# Designing a minibinder for a pentapeptide repeat protein

The target is a pentapeptide repeat-containing protein from Actinomycetes.

Target sequence: MTFDCFGAGQQVVEVTFGGASRREPAMFAALEVLRPLHEVLALLDEAVASPAHGPVAADLRARVEEMVTRDADALAAVDVGAVRREAGAVFDGVVAEAHAGLEGRDLRGADLVGQDLRRRDLRAARLRGALLLGADLRGVDLDRAELLGADLRGADVRGARLAGALLLTDPQLAAARGDAATTVPGHLRRPPHWIPSAP

Starting binder sequence: DKDDDNFSDKRLFKYFIEFFESDDPIYYDIEFYDNYEQSKEIYDLIKLIKEYYKKGDGEEAKKVLKKLVKLLIKPHREYYSDF

Predicted structure:
């Protein structure tokens, strides 16, 4: 179960507050670091399986694992942006490796809000940072599509094939509408709200 | 603004209406943008979308929805810009 259904950074505040809005500034700064670092760790857990890039992913993962053990003051000093940029370079390599020999669409950062994508070929597509809010992805094959940071809020992924998608996270699935026919990567959890009565 | 033919407001309306009527974690994501005034503006727009939708005022609901989308995508884009 995940609470990061609209973007990883938004849930840092949710964890901060079982009601304590007046806590110390250093605690808030530390929590704003921990959530994005744990997001990076989840993504690196996938990246370490790369034949060519797994070793560099594992090295970065070990460094981030040490960072999340730091006390509040040391956590507040972590440059999350620098960690993300270094991780992004690793992910570029992982994706290029998975896409070798394939001609997927480059849709990074594309504005696809509310679009009907059911007739699009999105296999091996680069969808990093794509805006897919309310997009219709029903039945779409997303095998090897890169979805790092893709905005899936309100997207319809019923029957979509996401089992082979790259760099997808639990909060992105939770923000989307899927069903029993939606396939998901084996390391992710199926959102419990996908099971209720069909619309 | 050339995408109206391919734009589907129904999935976004359904998403935001379920948000408004639910204690789903979706509330937390919207409420925790950068500051209270921005979060309140987002919440007020969702409420307005629901009101237009209930009245059958689809064109007005669509205009408000487009404004809401702009407010939602900017912080998301900025958050993931480091990758």
């Amino acid at each position: 179960m995940t609470f990061d259904c609209f973007g990883a950074g938004q849930q840092v505040v949710e964890v901060t507050f079982g009601g304590a809005s007046r806590r110390e500034p250093a605690m808030f700064a530390a929590l704003e670091v921990l959530r994005p670092l744990h997001e990076v760790l989840a993504l690196l857990d996938e990246a370490v399986a790369s034949p060519a890039h797994g070793p560099v992913a594992a090295d970065l993962r070990a460094r981030v694992e040490e960072m999340v053990t730091r006390d509040a003051d040391a956590l507040a000093a972590v440059d999350v942006g620098a960690v993300r940029r270094e991780a992004g370079a690793v992910f570029d390599g992982v994706v290029a490796e998975a896409h070798a020999g394939l001609e997927g669409r480059d849709l990074r950062g594309a504005d696809l809000v509310g679009q009907d994508l059911r007739r699009r070929d999105l296999r091996a597509a680069r969808l990093r940072g794509a805006l897919l809010l309310g997009a219709d992805l029903r039945g779409v094959d997303l095998d090897r599509a890169e979805l790092l940071g893709a905005d899936l809020r309100g997207a319809d992924v019923r029957g979509a094939r996401l089992a082979g998608a790259l760099l997808l996270t639990d909060p992105q699935l939770a923000a989307a509408r899927g069903d029993a026919a939606t396939t998901v990567p084996g390391h992710l959890r199926r959102p419990p709200h996908w099971i209720p009565s069909a619309p | 603004d050339k995408d109206d033919d391919n734009f589907s407001d129904k999935r976004l309306f359904k998403y935001f209406i379920e948000f408004f009527e639910s204690d789903d974690p979706i509330y937390y994501d919207i409420e925790f943008y950068d500051n209270y005034e921005q979060s309140k503006e987002i919440y007020d727009l969702i409420k307005l979308i629901k009101e237009y939708y209930k009245k059958g005022d689809g064109e007005e609901a669509k205009k408000v929805l487009k404004k809401l989308v702009k407010l939602l995508i900017k912080p998301h884009r900025e958050y993931y810009s480091d990758f």

None of these binders has been made or tested, so every structure and every effect on binding is a prediction.

## Step 1: V69K and F83V

The predicted effect of V69K with F83V is strongly negative. F83, the binder's last residue, rests against the target's V40, R84, F91 and L148. The smaller valine keeps R84 and L148 but no longer reaches V40 or F91, and the binder shifts. In the binder's third helix, K69 stays against the target's V113 and adds a salt bridge to D111. The new ion pair probably cannot make up for an underfilled hydrophobic site. Both substitutions are discarded.

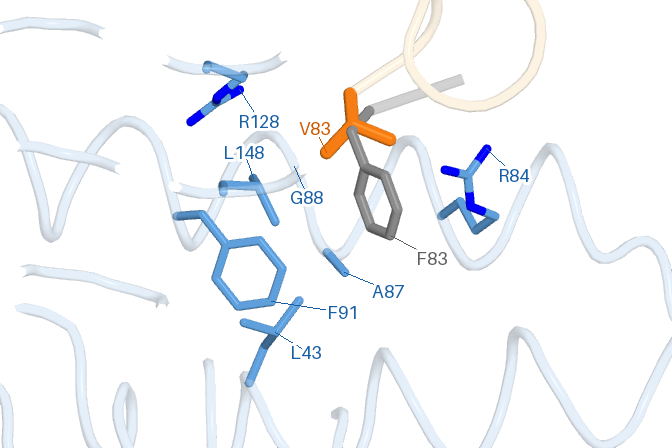
F83V near the target's R84, F91 and L148, with the old side chain in gray, the new one in orange and target residues in blue. Each close-up shows one of several predicted models, with close polar atoms joined by dashes; the description keeps to bonds found in a majority of the models.

## Step 2: S8E, L72D and F83L

Together, S8E, L72D and F83L have a strongly negative predicted effect. The variant cannot be placed reliably on the target, so only the old contacts offer clues. The binder's S8 forms a backbone hydrogen bond with the target's G114, and its L72 lies against the target's L133. Aspartate at 72 would put a charge against that hydrocarbon, a plausible cost, though the other substitutions may share the blame. The starting design stays.

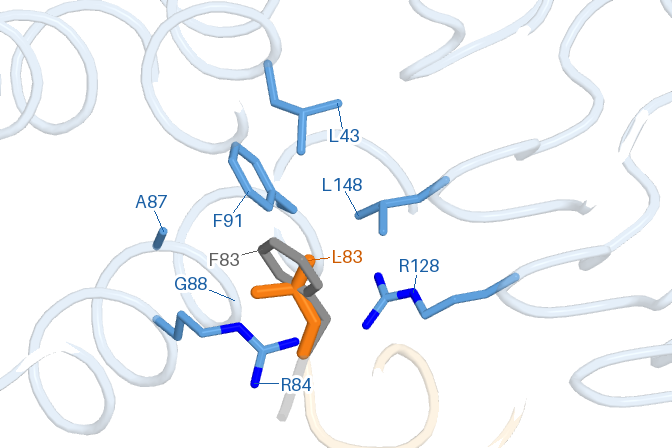
F83L among the target's L43, R84, F91 and L148.

## Step 3: R11S, L12F and L72Y

For R11S, L12F and L72Y, the predicted effect is strongly negative. Again no dependable binding arrangement emerges. R11, in the binder's first helix, forms a salt bridge with the target's D136 and hydrogen bonds to the backbone of G114 and G134. Serine lacks both the charge and the reach for this. The binder's L12 and L72 both touch the target's L133, where aromatic rings may fit poorly. None is kept.

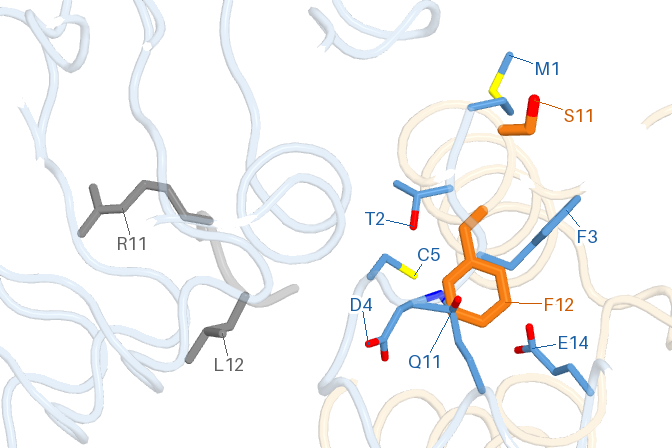
R11S and L12F, with the variant laid onto the earlier design's pose and the target's M1 to C5, Q11 and E14 drawn.

## Step 4: I73R and Y80F

Combining I73R and Y80F gives a negative predicted effect. In the binder's third helix, I73 covers the target's L131 and L133. Arginine keeps L131 and pairs with D111, but gives up L133. Phenylalanine at 80 lacks the hydroxyl that bonds to the target's E39 and retains only the contact with G149. The binder moves, and its F83 loses a backbone hydrogen bond to the target's R128. These losses seem to outweigh the new salt bridge, and the pair is dropped.

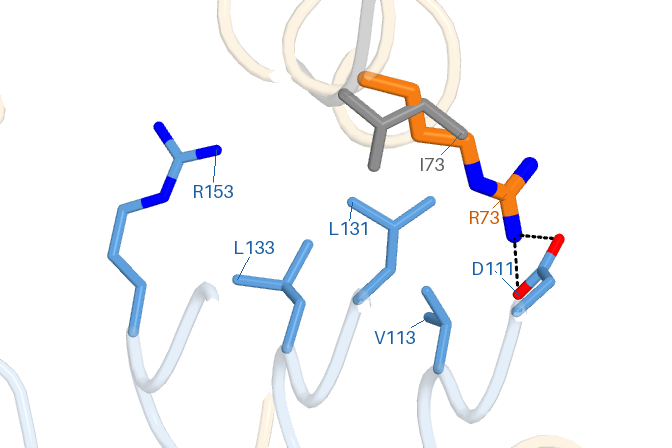
I73R beside the target's D111, L131 and L133.

## Step 5: N6S, R11W and V69M

N6S, R11W and V69M have a negative predicted effect. The binder's N6 only grazes the target, so serine has little to lose there, while M69 trades the target's V113 for L133. The largest contact change is at binder position 11, where tryptophan merely brushes the target's D136 and R138, without arginine's salt bridge or hydrogen bonds. As with serine, losing this polar anchor is a likely cost. The starting design remains the best design so far.

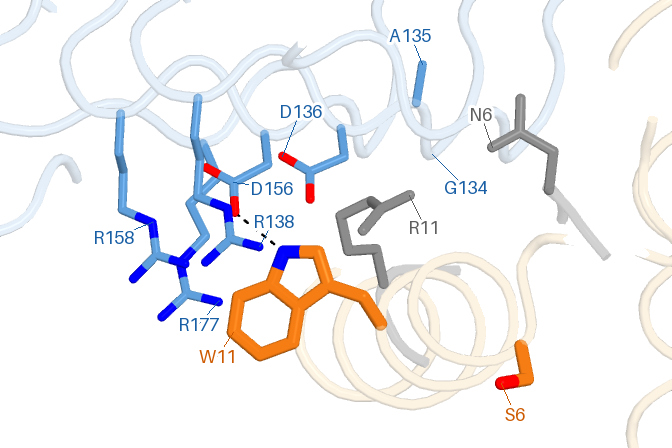
R11W and N6S, with the target's G134, D136 and R138.

## Step 6: I30V, H76Y and F83L

With I30V, H76Y and F83L, the predicted effect is negative. Binder position 30 makes no lasting target contact either way. Tyrosine at 76 touches the target's D151 and R153 but loses histidine's hydrogen bond to the backbone of G149. Leucine at 83 holds the target's F91, which valine could not, yet still misses V40. The binder's D82 also loses its salt bridge to the target's R85. An aromatic ring may fill the terminal site better, and the set is left behind.

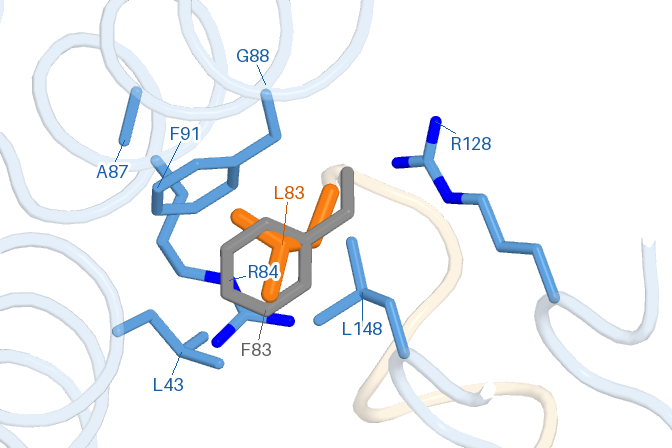
F83L with the target's R84, G88, F91 and L148.

## Step 7: D29Y and F32L

The predicted effect of D29Y and F32L is essentially neutral. Both lie in a binder loop. D29 just skims the target's R153, whereas tyrosine settles against it, and neither residue at 32 touches the target consistently. As the binder shifts, its L72 gains side-chain contact with the target's R153 and its V69 leaves V113. Gains and losses may simply cancel, and the starting design is retained.

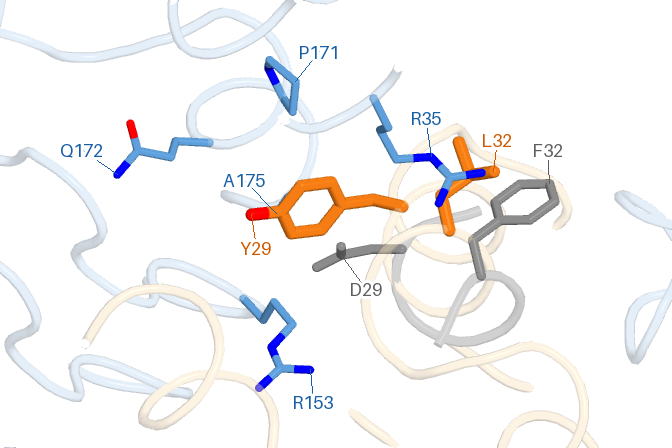
D29Y and F32L near the target's R35 and R153, with the old binder laid onto the new pose.

## Step 8: S8R and K40E

S8R and K40E bring a positive predicted effect. In the binder's first helix, R8 lies along the target's V113 and G114, replacing serine's backbone hydrogen bond to G114. Arginine's long hydrocarbon stem can cover exposed surface while its charge stays in water. Position 40, in the binder's second helix, stays clear of the target, so any contribution is presumably indirect. The binder's R11 loses its bond to the target's G114, and its V69 leaves V113, but its D29 now meets the target's M1. Neither substitution can be credited alone, and both enter the best design so far.

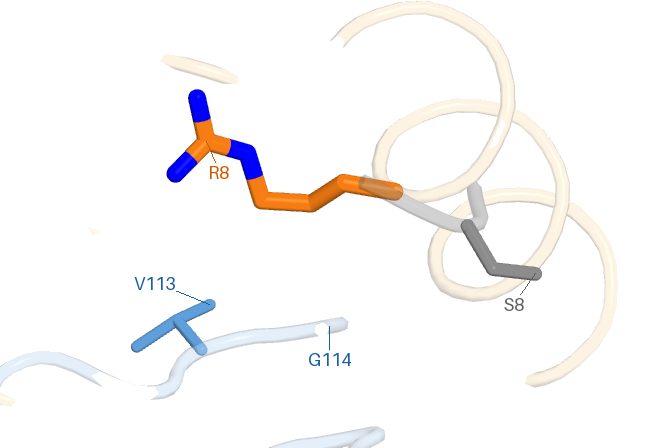
S8R alongside the target's V113 and G114.

## Step 9: D24L, P25V and R77N

The predicted effect is negative for D24L, P25V and R77N. The new loop residues at binder positions 24 and 25 make no steady target contact, although removing proline could loosen the loop. In the best design so far, R77 lies against the target's L131 and hydrogen bonds to the backbone of G109. The shorter asparagine loses that bond and hardly reaches L131, which may explain part of the decline. None is carried forward.

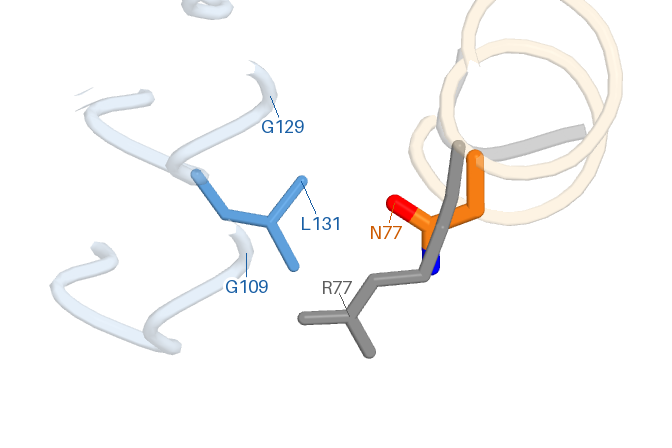
R77N near the target's G109, G129 and L131.

## Step 10: F20Y and H76Q

Pairing F20Y with H76Q yields a negative predicted effect. Binder position 20 stays off the target with either ring. Glutamine at 76 keeps contact with the target's D151 but, like tyrosine earlier, lacks the hydrogen bond to G149. The visible change makes H76Q the likelier cause, though it is not isolated. The pair is set aside.

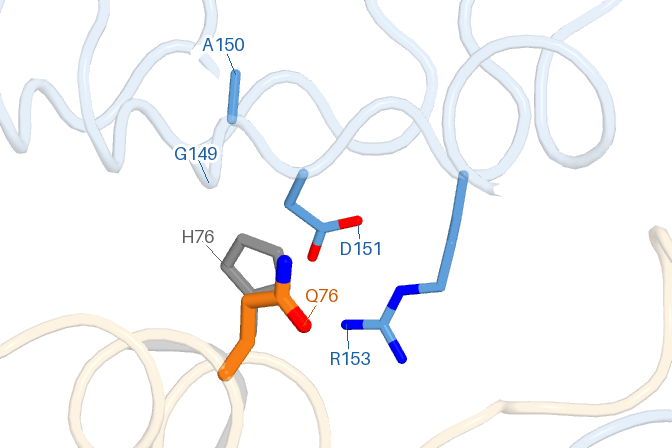
H76Q beside the target's G149, D151 and R153.

## Step 11: Y80F and D82R

Y80F and D82R produce a negative predicted effect. As in step 4, removing the hydroxyl at binder position 80 breaks the link to the target's E39, and the binder's F83 loses its backbone bond to the target's R128. The binder's D82 now forms salt bridges with the target's R84 and R85. Arginine in its place faces like charges and makes only glancing contact, consistent with repulsion. Y80 and D82 stay.

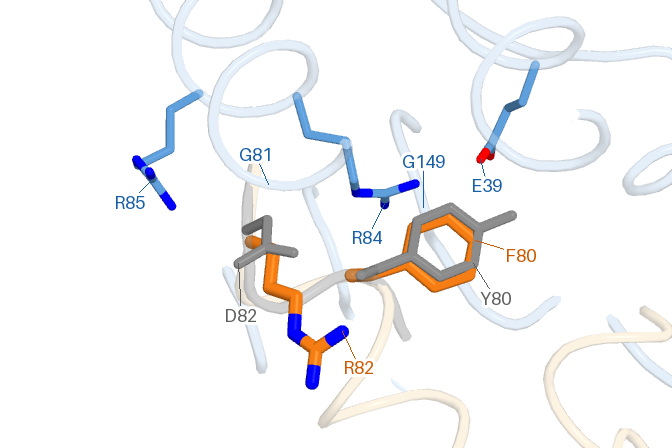
Y80F and D82R with the target's E39, R84, R85 and G149.

## Step 12: L12Y and R77K

For L12Y with R77K, the predicted effect is negative. The binder's L12 sits against the target's V113 and L133, whereas tyrosine only brushes G114 and Q115. The first helix repositions, with R8 leaving the target's V113 and G114 and the binder's F16 moving onto L133. A ring at 12 may be a poor shape for this spot. Lysine at 77 keeps the target's L131 but, like asparagine, loses the bond to G109. Neither is adopted.

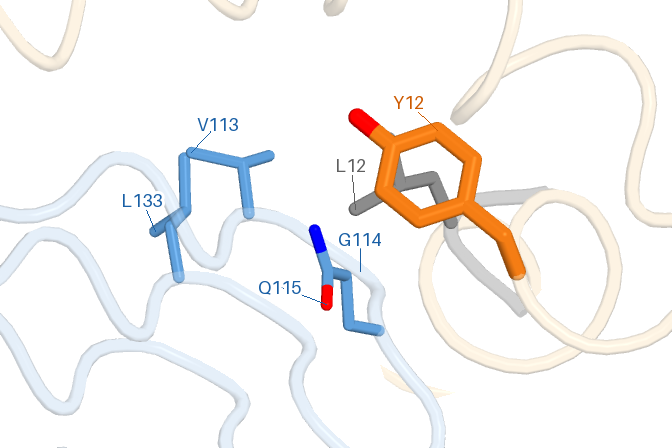
L12Y near the target's V113, G114 and L133, with the old binder laid onto the new pose.

## Step 13: Y15L, F20Y and F83Y

The predicted effect of Y15L, F20Y and F83Y is positive. Tyrosine at binder position 83 preserves the contacts with the target's V40, R84, F91 and L148, along with the backbone bond to R128, and adds a hydrogen bond to E39. It offers the ring that valine and leucine lacked, plus a hydroxyl suited to a nearby carboxylate. Leucine at 15 keeps the contact with the target's G154, and Y20 remains off the interface. The binder's L12 slips off the target's L133. F83Y is the most plausible source of the gain, though it is not tested alone, and all three join the best design so far.

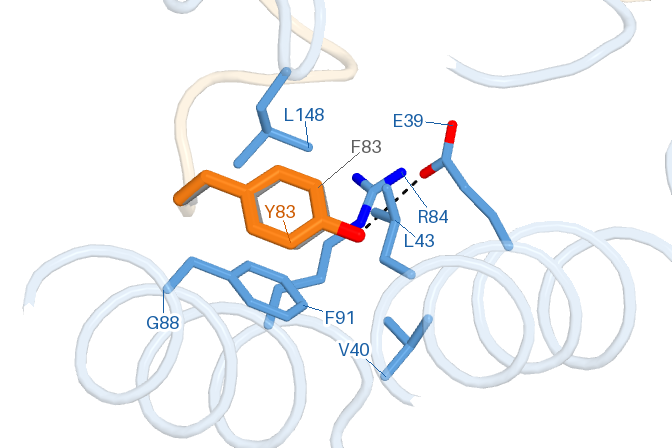
F83Y among the target's E39, V40, R84, F91 and L148.

## Step 14: K47E, H76Q and Y79A

K47E, H76Q and Y79A have a negative predicted effect. Binder position 47 is away from the interface. This time Q76 keeps the hydrogen bond to the target's G149, so that bond alone does not ensure a good result. Alanine at 79 retains the backbone bond to the target's R84 but loses tyrosine's side-chain hydrogen bond and close contact with that arginine, a likely cost. The set is not kept.

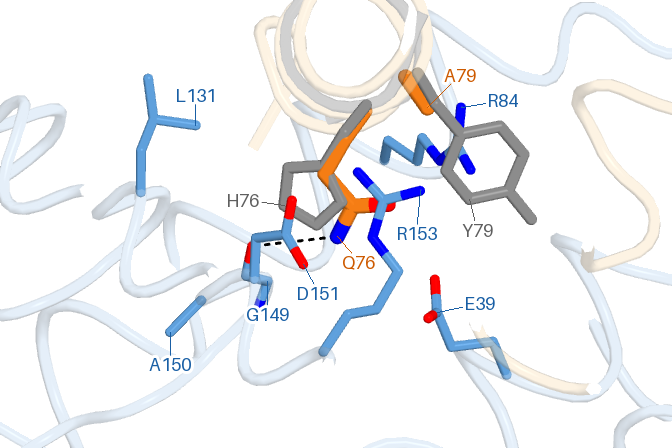
H76Q and Y79A with the target's R84, G149 and D151.

## Step 15: L12I and D24E

With L12I and D24E, the predicted effect is strongly negative. Isoleucine at binder position 12 keeps the target's V113 and G114 and adds G134, while position 24 stays clear of the target. The binder shifts, but the contacts do not explain so large a decline. Isoleucine's branching near the backbone might suit the helix less well than leucine. Both are discarded.

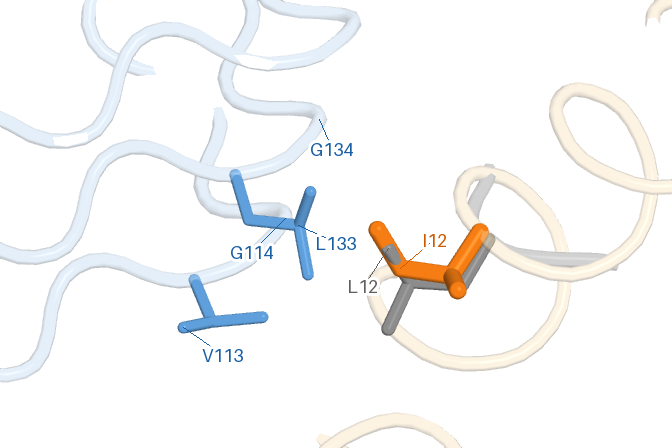
L12I beside the target's V113, G114, L133 and G134.

## The resulting design

The best design overall comes from step 13 and carries S8R, Y15L, F20Y, K40E and F83Y. It is predicted to bind better than the starting design, with a confidently modelled interface.

Final binder sequence: DKDDDNFRDKRLFKLFIEFYESDDPIYYDIEFYDNYEQSEEIYDLIKLIKEYYKKGDGEEAKKVLKKLVKLLIKPHREYYSDY

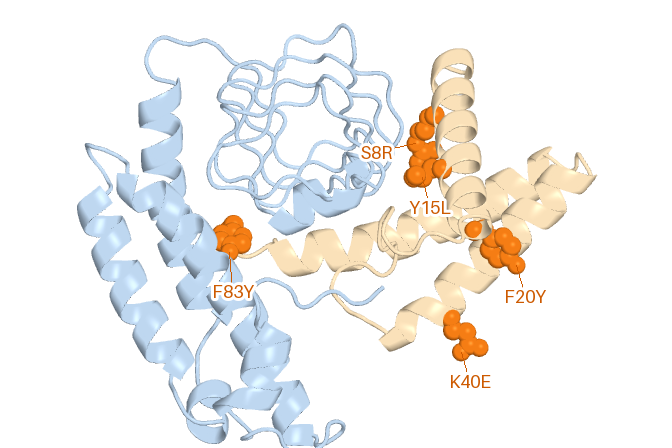
The final complex, with the target in pale blue, the binder in pale orange and the side chains that differ from the start as orange spheres.

## What the target wants from a binder

Because substitutions always come in groups, each preference is an inference. At the binder's C-terminus, the predictions favor an aromatic residue at 83 against the target's V40, F91 and L148, ideally tyrosine, which also reaches E39. They favor tyrosine at 80 for the same glutamate, tyrosine at 79 against the target's R84, and an acidic residue at 82 facing R85.

In the binder's third helix, they favor aliphatic L72 and I73 on the target's L133 and L131, histidine at 76 beside G149 and D151, and arginine at 77. In the first helix, they favor arginine at 11 for the target's D136, with arginine at 8 and leucine at 12 over V113 and G114.

The predictions argue against shrinking binder positions 79 or 83, removing the hydroxyl at 80, placing a positive charge at 82, or replacing L12, even with its isomer. New salt bridges to the target's D111 bring no net predicted gain when hydrophobic contacts are lost alongside them.